Interviewer: The binder covers a largely helical surface of an XRE family transcriptional regulator, where leucine, methionine, proline and valine side chains lie among polar and charged ones. The binder itself is an 89-residue minibinder.

The target sequence is: MFLRSDVFHRLLHNKQMTLLDFMKEAHCSPLTLVKALSGKDVVQSSTRFRWAQALGCSVMDIFVTRWK

The starting design is: MSSEEEEAYSEIVRDALRWLEENGFAEAIFSILQDDDESDEANRRLSRIFGEGDRVYLKRYPGLDPQLVRFAVDEAFFEAFDRFLEEES

How do the two fit together?

Designer: Binder helix 2 lies against target Leu31, Val34, Lys35 and Ser38. Helix 3 covers target Leu19, Leu20, Met23, Pro30 and Leu31, and helix 4 runs from around target Thr18 toward Leu37. Every structure and effect here is computed, so a variant's standing comes from a predicted interface and not from an assay. Each variant is compared with its parent, the best design up to that point, and all substitutions are in the binder.

Interviewer: What happens with Asn43 to Leu, Arg70 to Asp, Phe78 to Glu and Phe81 to Met?

Designer: Predicted affinity falls sharply, and no reliable binding pose emerges. In the parent, Asn43 hydrogen-bonds to the backbone of target Leu31, which a leucine side chain cannot do. Binder Arg70 forms a salt bridge with target Asp21, where aspartate would bring a like charge. Either could matter, but the four substitutions cannot be separated.

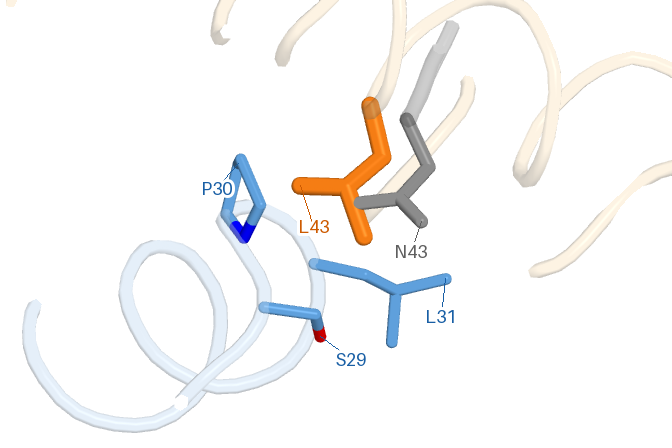
Asn43 to Leu is laid onto the parent's pose, with the old side chain in gray, the new one in orange and target Ser29, Pro30 and Leu31 in blue. These views use one predicted model apiece and draw its polar contacts as dashes; some don't hold up in repeat predictions, and the text doesn't count them.

Interviewer: And Asn43 to Asp with Phe71 to Trp?

Designer: That scores below the parent. Binder Asp43 keeps the hydrogen bond, but the larger ring at 71 meets target His13 instead of Gln16, Met17 and Thr18. Binder Ile32 also loses target Leu31 and Val34, so the fit may be disturbed more widely, despite some new contacts.

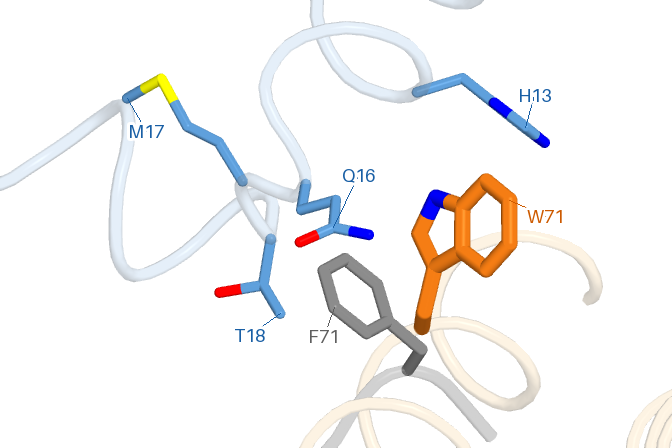
Phe71 to Trp appears beside target His13, Gln16, Met17 and Thr18.

Interviewer: What about Glu38 to Asp and Phe78 to Val?

Designer: The pair is computed to be favorable, and both carry forward. Binder position 38, in a loop, has no lasting target contact before or after. On helix 4, valine keeps target His9 but gives up Leu12 and Leu19. The contacts do not explain the gain.

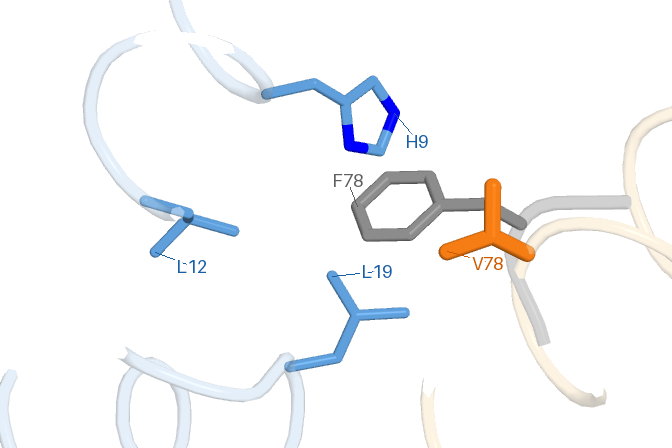
Phe78 to Val is shown with target His9, Leu12 and Leu19.

Interviewer: How do Arg70 to Asp, Phe71 to Ile and Val78 to Ile fare?

Designer: They score far below the new parent, and the binder cannot be placed with confidence. All three sit on helix 4. Reversing the charge opposite target Asp21 while removing the ring against target Gln16 and Thr18 plausibly loosens that helix's hold.

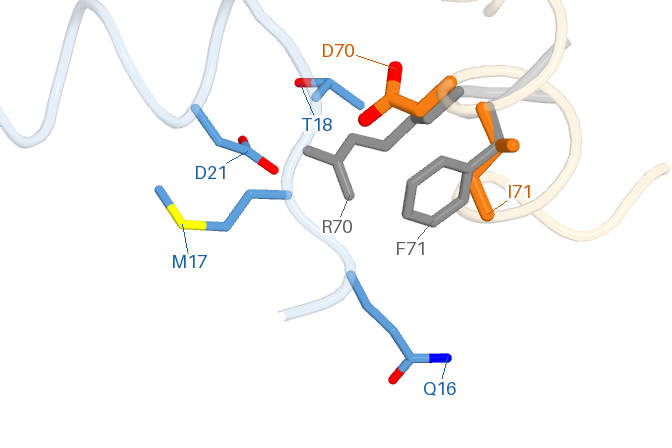
Phe71 to Ile and Arg70 to Asp are laid onto the parent's pose near target Gln16, Met17, Thr18 and Asp21.

Interviewer: Take Glu7 to Ala, Phe50 to Leu, Arg70 to Lys and Leu85 to Ala.

Designer: Predicted affinity falls steeply. Binder Phe50 rests against target Leu19, Met23 and Pro30, whereas leucine only grazes the first two, suggesting that it underfills this hydrophobic patch. Binder Lys70 touches target Thr18 but lacks the salt bridge to Asp21, despite keeping the positive charge. Helix 2 loses some packing too.

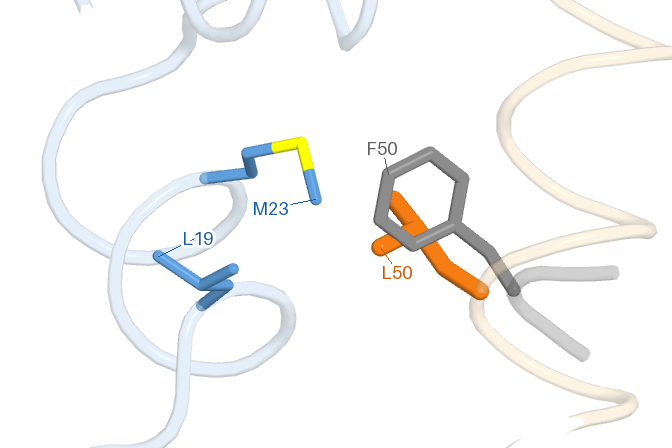
Phe50 to Leu is shown by target Leu19 and Met23, with the parent laid onto the variant's pose.

Interviewer: What comes of Asp35 to Ser, Leu46 to Val, Arg70 to Glu and Phe71 to Trp?

Designer: The set is computed to be strongly unfavorable, with no dependable pose. An acid again replaces the arginine facing target Asp21. Serine also cannot keep the salt bridge to target Lys35, and valine has less reach toward target Pro30.

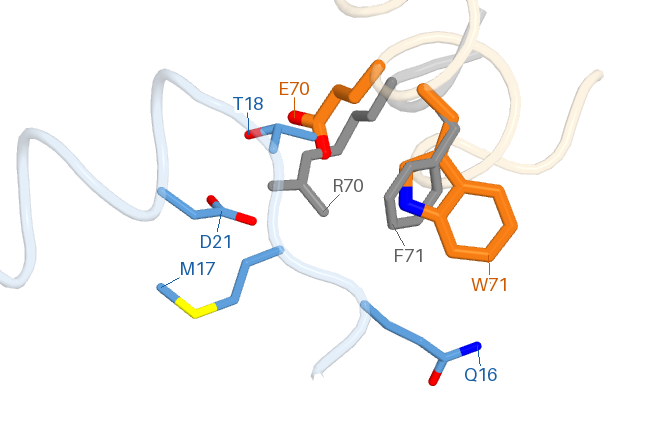
Phe71 to Trp and Arg70 to Glu are overlaid on the parent's pose by target Gln16, Met17, Thr18 and Asp21.

Interviewer: And Ile29 to Met, Asn43 to Phe, Phe71 to Met and Leu85 to Val?

Designer: This variant scores far below the parent, and its placement is uncertain. Phenylalanine at binder position 43 adds bulk and cannot hydrogen-bond to the backbone of target Leu31. That is one possible cause, and reshaping the side chains against target Val34 and Thr18 is another.

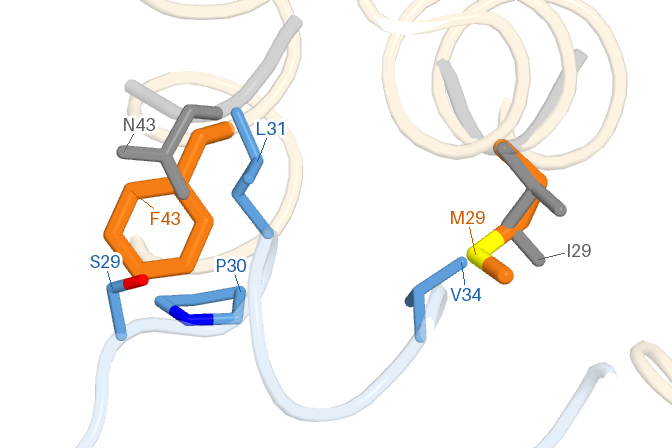
Asn43 to Phe and Ile29 to Met are set on the parent's pose beside target Ser29, Pro30, Leu31 and Val34.

Interviewer: What does Ile32 to Val do alongside Phe71 to Trp?

Designer: Predicted affinity falls a long way. The shorter valine on helix 2 keeps target Leu31 and Lys35 but loses Val34. The tryptophan keeps target Gln16 and trades Thr18 for His13. New contacts elsewhere, including binder Leu33 against target Lys40, apparently do not compensate.

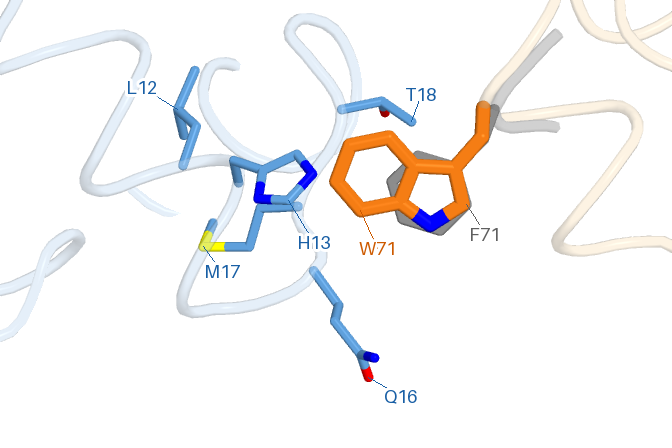
Phe71 to Trp is drawn among target Leu12, His13, Gln16, Met17 and Thr18.

Interviewer: How about Ile32 to Val, Ala42 to Leu and Val78 to Ile?

Designer: They are computed to be unfavorable. Binder positions 32 and 78 keep their partners, and the new leucine on helix 3 only brushes target Leu31. Meanwhile binder Leu33 loses target Val34 and Lys35, so the cost may lie in shifted packing at an unchanged residue.

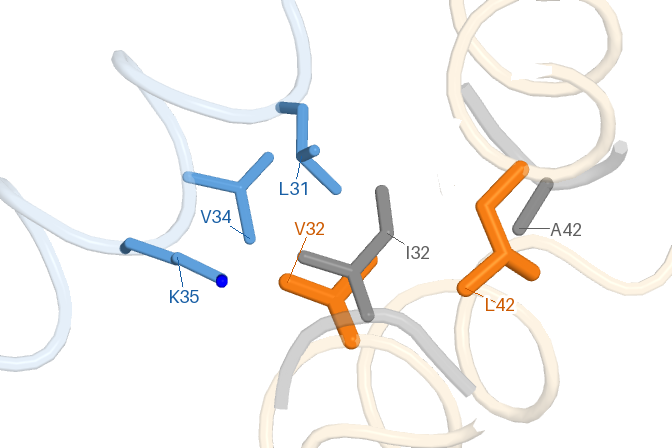
Ile32 to Val and Ala42 to Leu appear with target Leu31, Val34 and Lys35.

Interviewer: Consider Ile32 to Val, Phe50 to Ile, Gln67 to Asp and Phe81 to Lys.

Designer: The variant scores far below the parent and yields no trustworthy complex. It removes the ring that spans target Leu19, Met23 and Pro30, and puts a charge where another ring meets target Leu37 and Ser38. Lost hydrophobic packing is a reasonable inference.

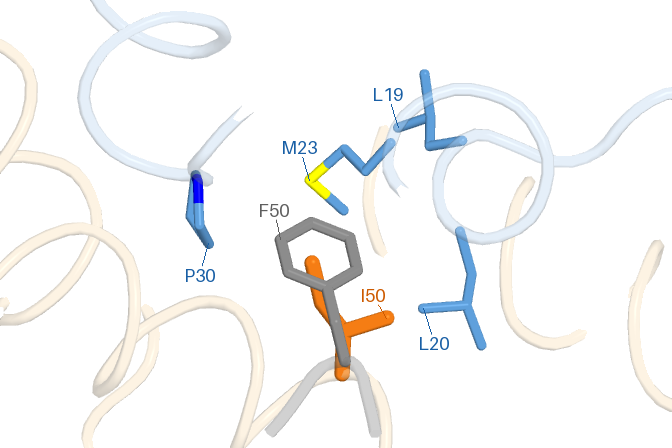
Phe50 to Ile is laid onto the parent's pose among target Leu19, Leu20, Met23 and Pro30.

Interviewer: What about Leu33 to Ser with Asn43 to Leu?

Designer: Predicted affinity falls heavily, leaving the pose unresolved. Serine is probably too small and polar to replace a leucine lying across target Val34, Lys35 and Ser38. Binder position 43 makes the opposite exchange, losing the polar group that bonds to the target backbone.

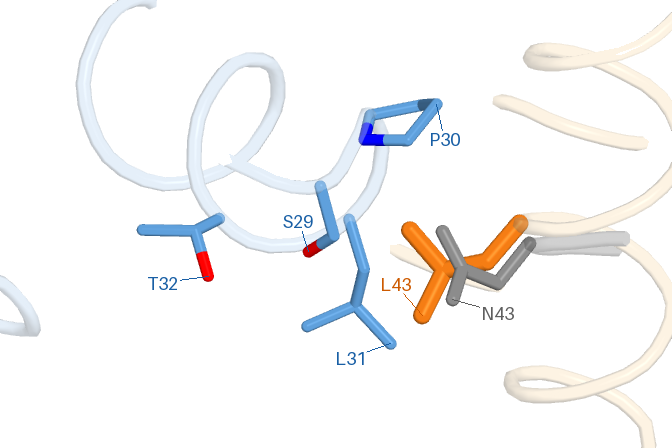
Asn43 to Leu is overlaid on the parent's pose near target Ser29, Pro30, Leu31 and Thr32.

Interviewer: And Ile32 to Val, Asn43 to Asp and Ser47 to Leu?

Designer: Together they score below the parent. The first two preserve their contacts, and binder Leu47 settles against target Pro30, which serine hardly reaches. Binder Ile29 loses target Val34, but otherwise the contacts offer little explanation.

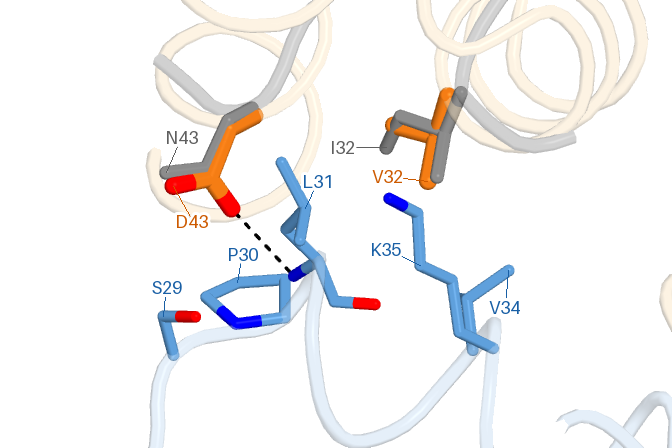
Ile32 to Val and Asn43 to Asp are shown with target Ser29, Pro30, Leu31, Val34 and Lys35.

Interviewer: What follows from Arg70 to Glu, Phe81 to Leu and Leu85 to Ile?

Designer: These helix 4 substitutions are computed to be highly unfavorable, and no clear pose remains. Glutamate could repel target Asp21. The other two stay hydrophobic but change the shape presented to target Leu37 and Ser38, so charge need not be the whole cause.

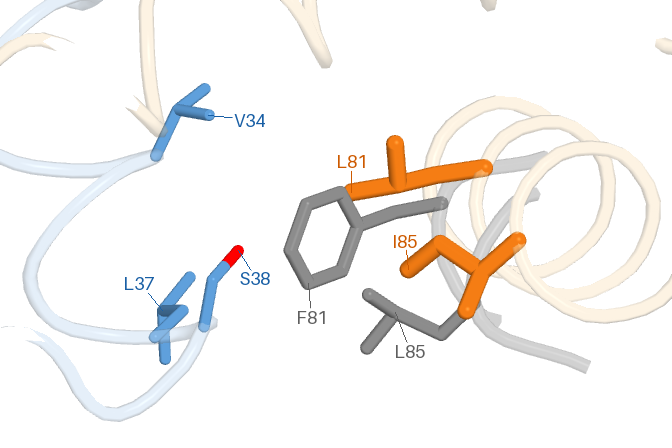
Phe81 to Leu and Leu85 to Ile are set on the parent's pose by target Val34, Leu37 and Ser38.

Interviewer: How does Leu46 to Ile fare with Phe50 to Val?

Designer: It scores far below the parent, without a reliable pose. Both original side chains project from helix 3 onto target Pro30. Valine offers much less surface than phenylalanine, and both replacements branch close to the backbone, which may suit the helix less well.

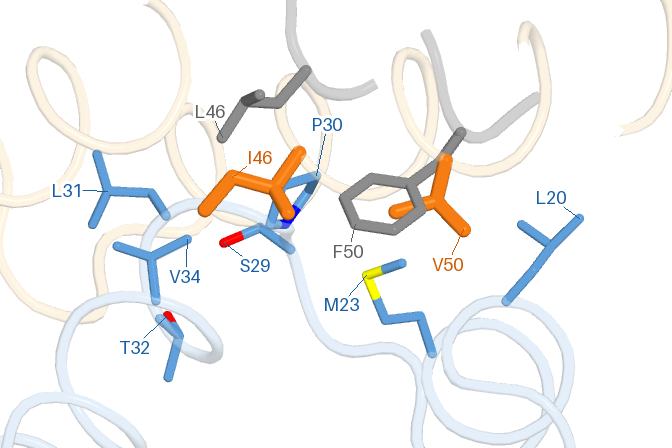
Phe50 to Val and Leu46 to Ile are laid onto the parent's pose near target Leu20, Met23, Pro30, Leu31 and Val34.

Interviewer: Take Glu21 to Asp, Asp65 to Pro, Phe71 to Trp and Phe81 to Val.

Designer: Predicted affinity falls sharply. Binder Trp71 gains a hydrogen bond to the backbone of target Met17, and binder Val81 still reaches target Leu37 and Ser38. However, binder Ile29 and Ile32 both lose target Val34. The other two substitutions make no steady target contact, though a loop proline could act indirectly by restricting the backbone.

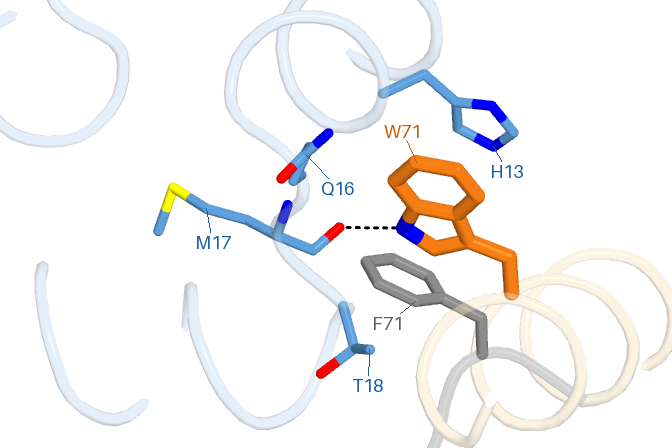
Phe71 to Trp is shown against target His13, Gln16, Met17 and Thr18.

Interviewer: What about Asp35 to Ser, Asn43 to Asp and Ala80 to Val?

Designer: Predicted affinity rises, and all three enter the parent. Serine gives up the salt bridge to target Lys35, aspartate keeps the hydrogen bond to target Leu31, and valine has no steady target contact. Target Lys40 now gains packing and a backbone hydrogen bond from binder Leu33, plus a salt bridge from binder Asp36. That may outweigh the packing lost by binder Ile29 and Ile32, though no single substitution can take the credit.

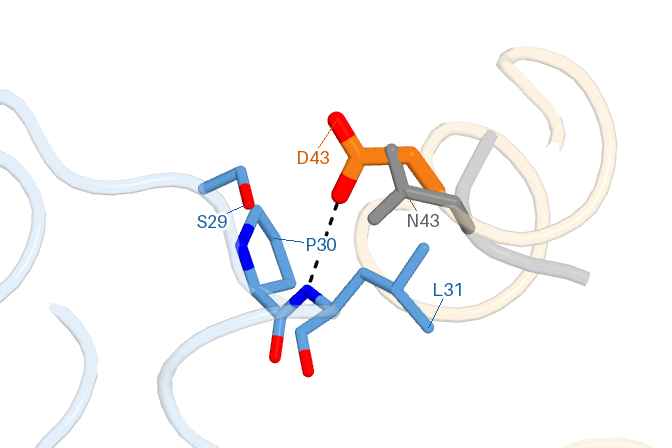
Asn43 to Asp appears beside target Ser29, Pro30 and Leu31.

Interviewer: And Asp54 to Glu with Phe81 to Asn?

Designer: The pair is computed to be unfavorable. Binder Glu54 still touches target Leu20. The asparagine hydrogen-bonds to the backbone of target Val34 and Leu37 but loses the ring's packing against Val34. Binder Leu33 and Asp36 also let go of target Lys40. The new bonds seem not to repay those losses.

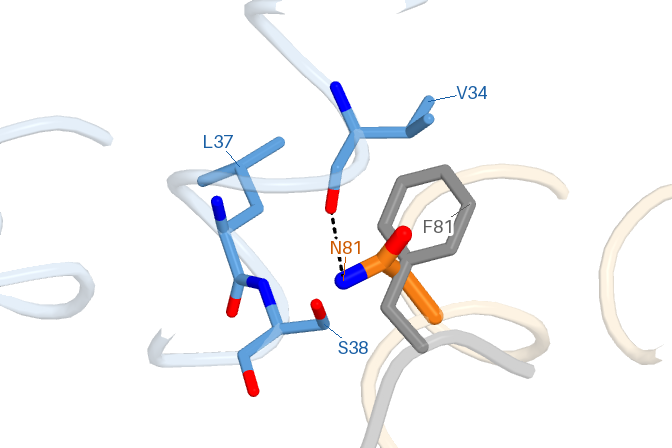
Phe81 to Asn is drawn with target Val34, Leu37 and Ser38.

Interviewer: What happens with Phe50 to Ile and Phe71 to Ala?

Designer: The variant scores far below the parent, with no convincing placement. In this parent, Phe50 reaches target Leu19, Leu20, Met23, Pro30 and Val34, while binder Phe71 covers target His13, Gln16, Met17 and Thr18. Shrinking both probably strips packing from two patches at once.

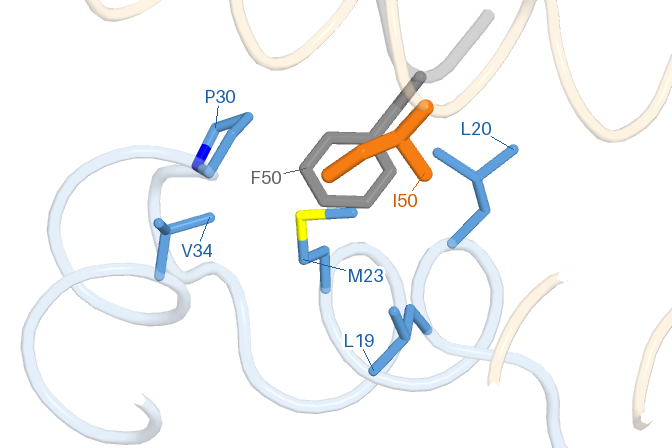
Phe50 to Ile is overlaid on the parent's pose among target Leu19, Leu20, Met23, Pro30 and Val34.

Interviewer: How about Ile32 to Val, Gly51 to Gln, Gln67 to Leu and Phe71 to Trp?

Designer: Predicted affinity rises, so all four are kept. Binder Trp71 lies against target His13, Gln16 and Thr18 and hydrogen-bonds to the backbone of Met17, as a phenylalanine ring cannot. One turn away, binder Leu67 packs against target Gln16 in place of a hydrogen bond to its backbone. Binder Val32 and Gln51 touch the target only lightly. Tryptophan also appears in lower-scoring variants, once with that same hydrogen bond, so any benefit probably depends on its surroundings.

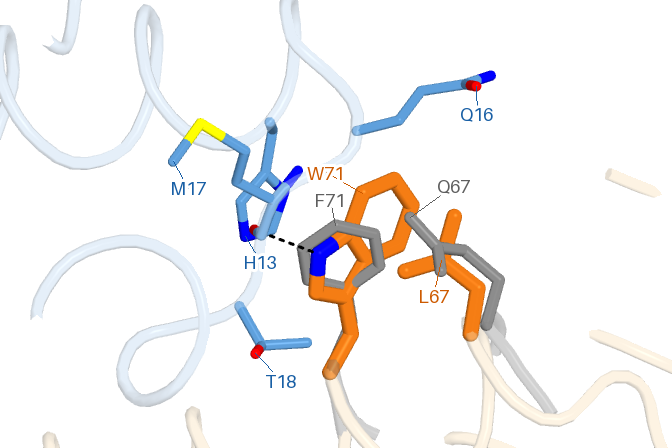
Phe71 to Trp and Gln67 to Leu are shown with target His13, Gln16, Met17 and Thr18.

Interviewer: Which design is best overall?

Designer: That variant, which scores far above the start and has a confidently predicted interface. It carries Ile32 to Val, Asp35 to Ser, Glu38 to Asp, Asn43 to Asp, Gly51 to Gln, Gln67 to Leu, Phe71 to Trp, Phe78 to Val and Ala80 to Val.

Its sequence is: MSSEEEEAYSEIVRDALRWLEENGFAEAIFSVLQSDDDSDEADRRLSRIFQEGDRVYLKRYPGLDPLLVRWAVDEAFVEVFDRFLEEES

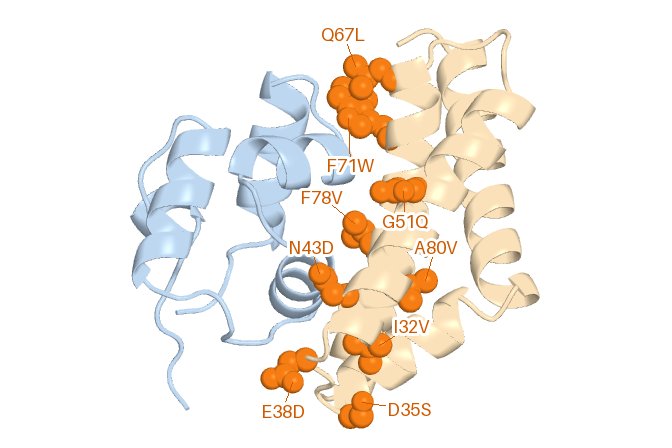
The whole final complex shows the target in pale blue and the binder in pale orange, with side chains that differ from the start as orange spheres.

Interviewer: So what does this target want from a binder?

Designer: The predictions favor broad hydrophobic packing with well-placed polar groups. On the binder, that means Phe50 over target Leu19, Met23 and Pro30, Leu46 beside it, and Phe81 against target Val34 and Leu37. Binder Leu33 covers target Val34, Lys35, Ser38 and Lys40. Binder position 71 suits an aromatic ring, with tryptophan coming out ahead only in the combination that includes Leu67.

For polar contacts, they favor binder Arg70 opposite target Asp21, and a small hydrogen-bonding side chain, Asp or Asn, at 43 by the backbone of target Leu31. The best design also pairs binder Asp36 with target Lys40 and binder Asp74 with the backbone of target Leu19, though no variant alters either.

The predictions disfavor variants with an acid at binder position 70, a hydrophobic side chain at 43, or no ring at 50, 71 or 81, whereas the ring at 78 can go. Since the substitutions always come in groups, each of these preferences is an inference from combinations.